# Side-chain requirements of a minibinder against a bacterial DUF1722 protein

The site on this bacterial DUF1722 domain-containing protein posed a problem of mixed chemistry. Its helices and loops placed aromatic and aliphatic side chains among glutamates, lysines and histidines, so a binder had to cover nonpolar surface without leaving buried polar groups unpaired. All structures and binding effects described here were computed rather than measured, and may be mistaken.

Target sequence: MSGARSSGVFIKFHAEHKLLLMSHSEKHCRQMGILLAQAPGRSSLNELSKKYEVLLLDGLKCMATVKKHVNVLQHMLGYFRELITADEKKEMLDIISQYAKSDLPLIVPLTLFRHYVRKYGVKYLADQYYLNPHPAELILKNHA

Starting binder sequence: DEAERLLAEFRAAALPVVERILDTDDEEEIRRAYADLAEVAERDAAKLRKLFDSGKITADGVRLIWRSIASFVYYYFQ

The binder had 78 residues in three helices. Each mutant was built on the running best, initially the starting design, and compared with it. Mutations always refer to the binder.

## 1. R49N

Binder R49, in helix 2, lay against target S49 and K50, hydrogen-bonded to the side chain and backbone of that serine, and formed a salt bridge with target E53. With asparagine here, the design was predicted to bind far worse and was set aside. No reliable complex emerged. Asparagine is short and neutral, so it probably could neither span these partners nor balance the glutamate's charge.

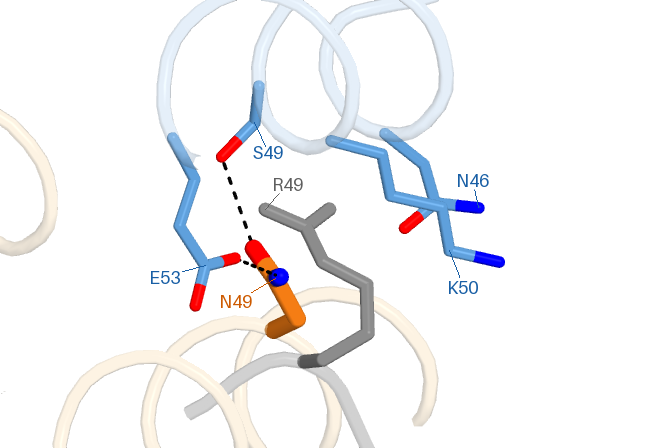
R49N beside target N46, S49, K50 and E53, with the old side chain in gray, the new one in orange and target residues in blue. Throughout, dashed lines are the polar contacts of just the one model drawn; only those that persist from model to model count as bonds in the text.

## 2. A70M

Binder A70, in helix 3, only grazed target H17, L20 and L60. The methionine mutant was predicted to bind much worse and could not be placed on the target with confidence. The alanine's light contact may have reflected a tight space with no room for a longer side chain.

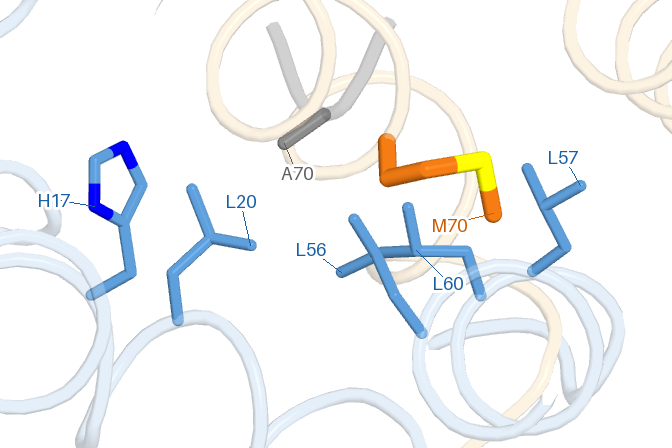
A70M, overlaid on the earlier design's pose, with target H17, L20, L56, L57 and L60.

## 3. L15H and R67Y

Binder L15, in helix 1, touched target H143. Binder R67, in helix 3, rested against target H17, Y129 and H134 and hydrogen-bonded to Y129. Predicted binding was far worse for the double mutant, which had no dependable binding mode. A rigid tyrosine might have crowded the target's rings, or histidine might have replaced a useful nonpolar side chain, but the effects could not be separated.

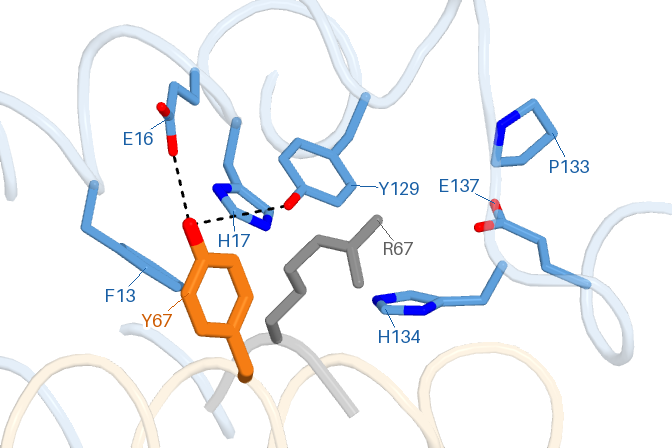
R67Y among target F13, E16, H17, Y129, P133, H134 and E137.

## 4. W66F

Binder W66, in helix 3, sat among target F10, F13, S49, Y52, E53 and L56 and donated a hydrogen bond to E53. Phenylalanine was predicted to bind far worse. It kept the aromatic and leucine neighbours and still touched E53, but lost the hydrogen bond and the contact with S49. Binder A59 also parted from target F10. The pocket seemed to need the indole's size, its NH donor, or both.

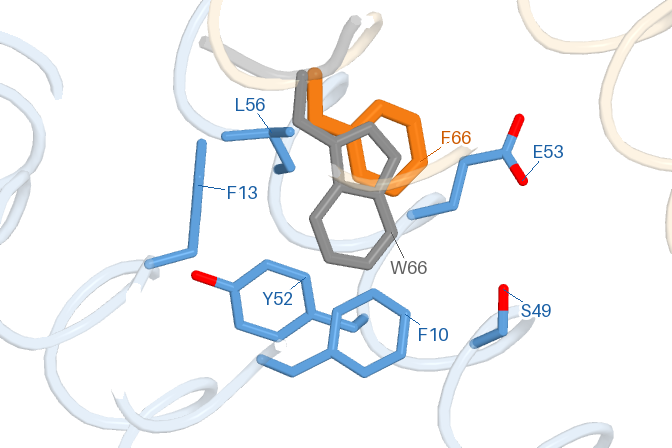
W66F with target F10, F13, S49, Y52, E53 and L56.

## 5. R49M and R67N

This mutant replaced binder R49, the partner of target S49 and E53, and binder R67, which hydrogen-bonded to target Y129. It was predicted to bind much worse, and its position on the target was uncertain. Methionine preserves much of arginine's length but not its charge or donors. That loss could have sufficed, given R49N, although R67N may have contributed.

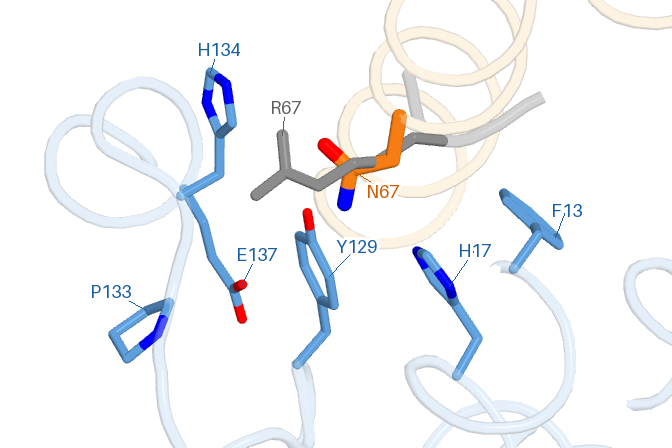
R67N near target F13, H17, Y129, P133, H134 and E137.

## 6. F72A

Binder F72, in helix 3, made only glancing contact with target L140. Trimming it to alanine gave a design predicted to bind far worse, with no trustworthy pose. So light a contact did not explain the loss. The ring may instead have supported the binder's own fold.

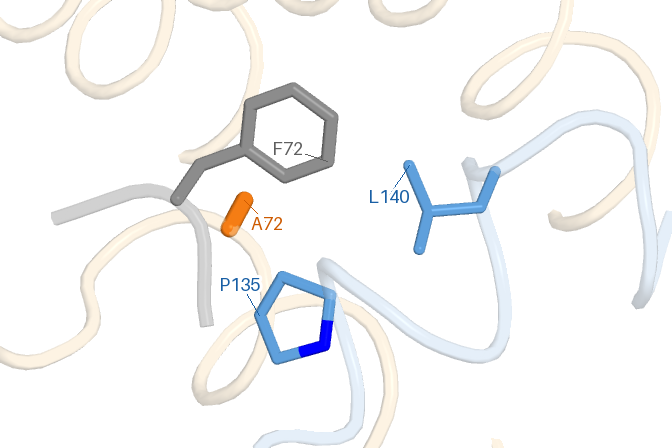
F72A near target P135 and L140.

## 7. A45Y and W66N

Binder A45, in helix 2, lay against target E53, the glutamate to which binder W66 hydrogen-bonded from its aromatic pocket. Together, the mutations were predicted to make binding far worse, and no convincing complex was obtained. Asparagine would probably have left much of the pocket empty, while tyrosine could have crowded the glutamate. Neither mutation could be blamed individually.

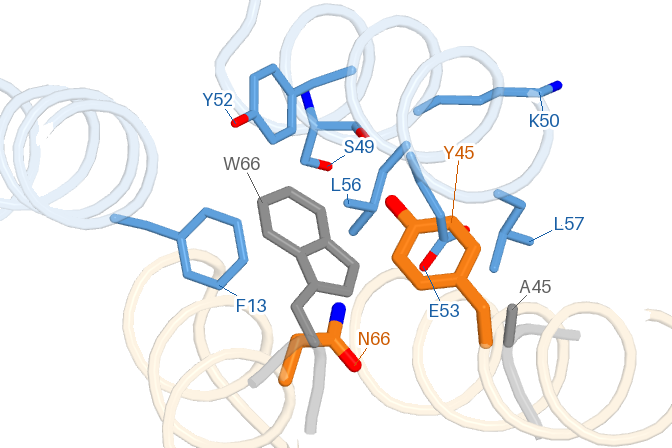
W66N and A45Y, overlaid on the earlier design's pose, with target F13, S49, K50, Y52, E53, L56 and L57.

## 8. F72M

Binder F72, which brushed target L140, was next replaced by a flexible nonpolar side chain. This mutant, too, was predicted to bind much worse. The methionine just reached target A136, a small change in contacts that again left the result unexplained. Taken with F72A, it suggested a need for the phenyl ring's shape that hydrophobicity alone did not meet.

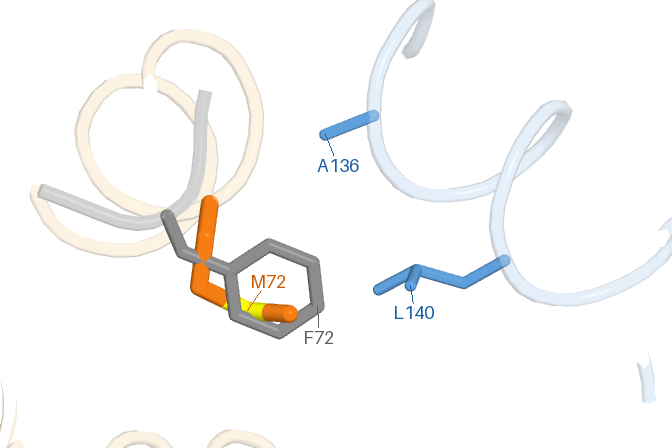
F72M near target A136 and L140.

## 9. W66Y

Tyrosine offered both a ring and a donor in place of binder W66, which contacted target F10, F13, Y52 and L56 and hydrogen-bonded to E53. The design was predicted to bind far worse, and its docking remained unresolved. Tyrosine has a smaller ring system and holds its donor in a different place, so the pocket probably depended on tryptophan's particular geometry.

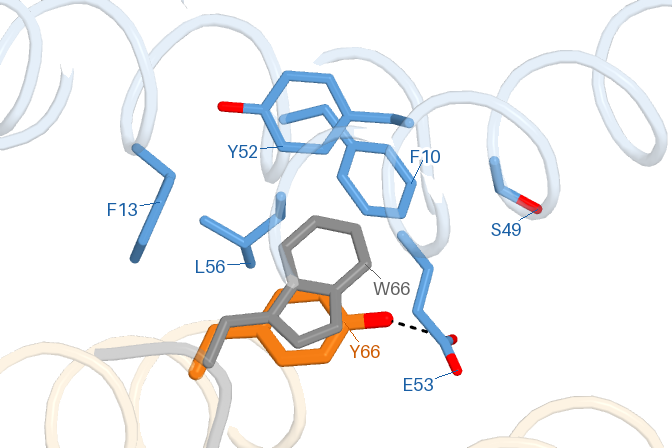
W66Y with target F10, F13, S49, Y52, E53 and L56.

## 10. I69H

Binder I69, in helix 3, lightly touched target L57 and L60. Histidine was predicted to bind worse, though less severely than the preceding mutants, and the starting design remained the running best. The new ring grazed only L57, while binder F52 gained contact with target S49. A polar imidazole was probably a poorer neighbour for the leucines than isoleucine.

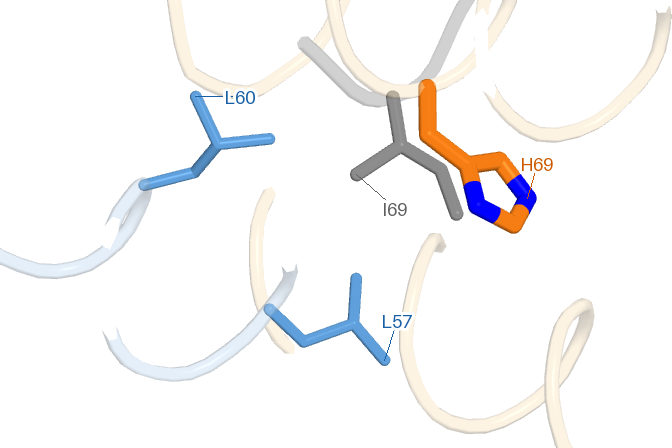
I69H beside target L57 and L60.

## 11. F77I

Binder F77, near the end of helix 3, rested on target A64. The isoleucine mutant was predicted to bind better and became the running best. I77 itself only skimmed target M63, but binder Y75 gained contact with target P133. The smaller side chain may have let the helix end settle more favorably, although the contacts did not establish this.

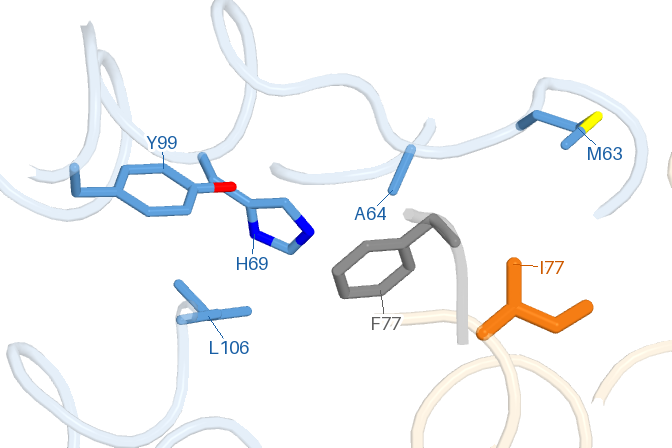
F77I near target M63, A64, H69, Y99 and L106.

## 12. Y74R

Binder Y74, in helix 3, lay against target L20 and Y130. Arginine here was predicted to bind far worse than the running best, and yielded no credible pose. A flat aromatic ring suits a leucine and a tyrosine, whereas a flexible cation probably covered them poorly and was costly to desolvate.

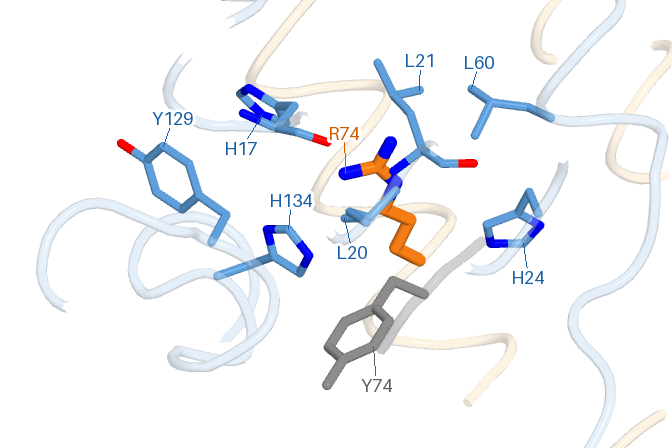
Y74R, overlaid on the earlier design's pose, with target H17, L20, L21, H24, L60, Y129 and H134.

## 13. V73A

Binder V73, in helix 3, contacted target H24. With alanine, the design was predicted to bind about as well, and the valine was retained. A73 had no persistent target contact and the pose shifted, separating binder S71 from target E137 and binder Y75 from target P133. These contacts appeared dispensable, which also cautioned against crediting the P133 contact alone for the gain from F77I.

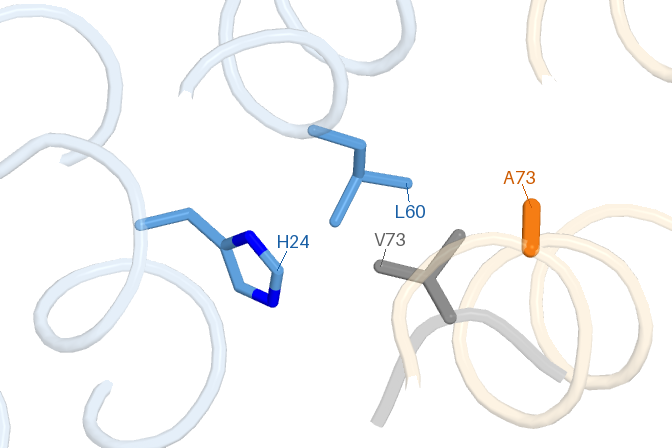
V73A near target H24 and L60.

## 14. A38L and R67T

Binder A38, in helix 2, touched target K61. In the running best, binder R67 contacted target H17 and Y129 and hydrogen-bonded to the latter. The double mutant was predicted to bind better, and both mutations were carried forward with F77I.

L38 reached target L60 as well as K61, while T67 kept its contacts with H17 and Y129 without the hydrogen bond. Binder R63 gained a salt bridge with target E16, though it also approached the like-charged target K12, and binder E42 lost its close packing with K61. Extra nonpolar coverage by leucine and the new ion pair were both plausible contributors, but neither mutation was tested alone.

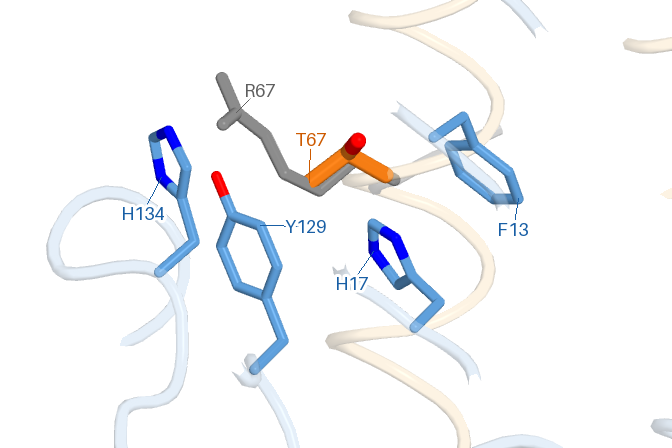
R67T with target F13, H17, Y129 and H134.

## 15. D60E and S71V

In helix 3, binder D60 grazed target V9 and binder S71 grazed target H134. Changing both left predicted binding about the same, and neither mutation was kept. E60 still only brushed V9, whereas V71 settled against target Y129, P133 and L138. Binder E42 regained its packing with target K61, and binder T67 hydrogen-bonded to target H17. The added contacts brought no net benefit, perhaps because desolvation or strain offset them.

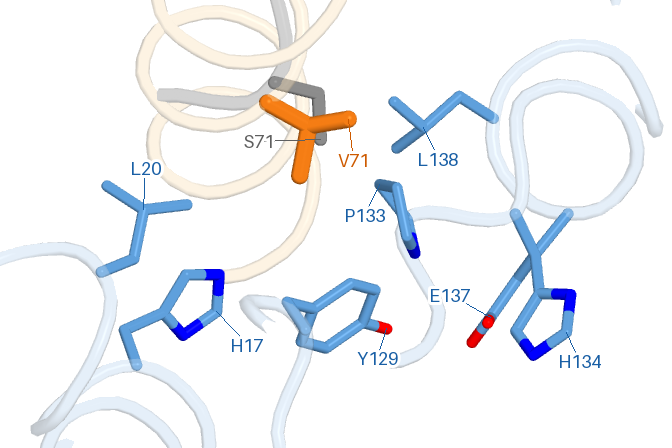
S71V among target H17, L20, Y129, P133, H134, E137 and L138.

## 16. R49V and Y76H

Binder R49 still held target S49 and E53, while binder Y76, in helix 3, made faint contact with target L138 and I139. The pair of mutations was predicted to bind far worse. V49 made only marginal contact with target K50 and E53, with no hydrogen bonds or salt bridge. H76 met target K141, and binder A70 lost contact with target L20. Losing the arginine's polar network was the likeliest cause, in line with the earlier mutants there, though Y76H could have contributed.

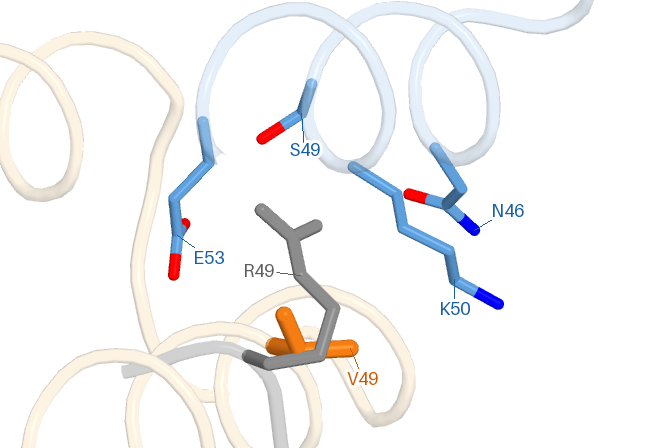
R49V beside target N46, S49, K50 and E53.

## 17. D60E

Binder D60, at the fringe of target V9, was lengthened to glutamate on its own. The mutant was predicted to bind much as the running best did and was not adopted. E60 made the same slight contact, as might be expected of a peripheral acid that kept its charge. This suggested that S71V had also been roughly neutral in mutant 15.

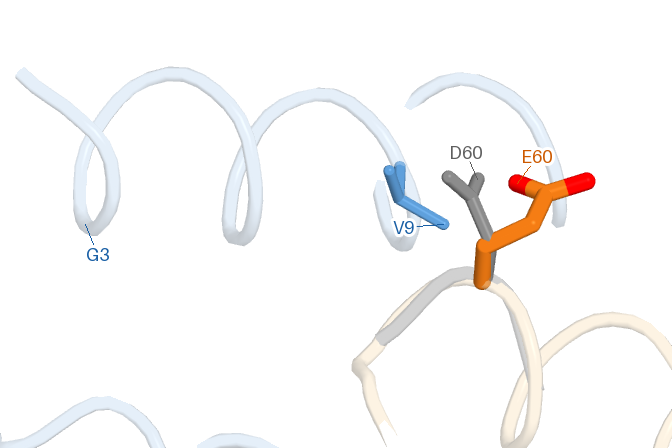
D60E near target G3 and V9.

## The best design and what the target favored

The best design was mutant 14, which carried A38L, R67T and F77I and was predicted to bind better than the start, with a confidently modelled interface.

Final binder sequence: DEAERLLAEFRAAALPVVERILDTDDEEEIRRAYADLLEVAERDAAKLRKLFDSGKITADGVRLIWTSIASFVYYYIQ

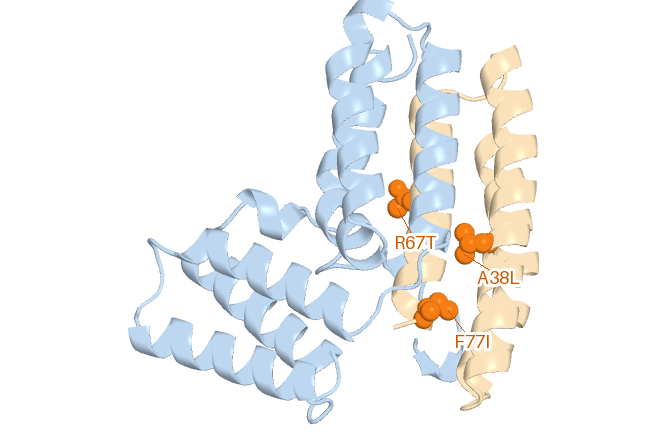
The whole final complex, with the target in pale blue, the binder in pale orange and the side chains changed by A38L, R67T and F77I as orange spheres.

The predictions favored tryptophan at binder position 66, filling the pocket of target F10, F13, Y52 and L56, and arginine at binder position 49, hydrogen-bonding to target S49. Both engaged target E53. They also favored aromatic binder Y74 against target L20 and Y130, a small residue at binder position 70, nonpolar binder I69 near the target's leucines, and binder F72 despite its scant target contact.

Around these anchors, the predictions preferred isoleucine to phenylalanine at binder position 77. They favored, as a pair, binder L38 against target L60 and K61 and binder T67 against target H17 and Y129. Binder E42 and R63 formed modelled salt bridges with target K61 and E16, respectively, but were never varied. Binder positions 60, 71 and 73 tolerated the modest changes tried.

On the binder, the predictions argued against smaller rings at position 66, uncharged replacements at 49, added bulk at 70, a polar ring at 69, loss of the ring at 72 and a cation at 74.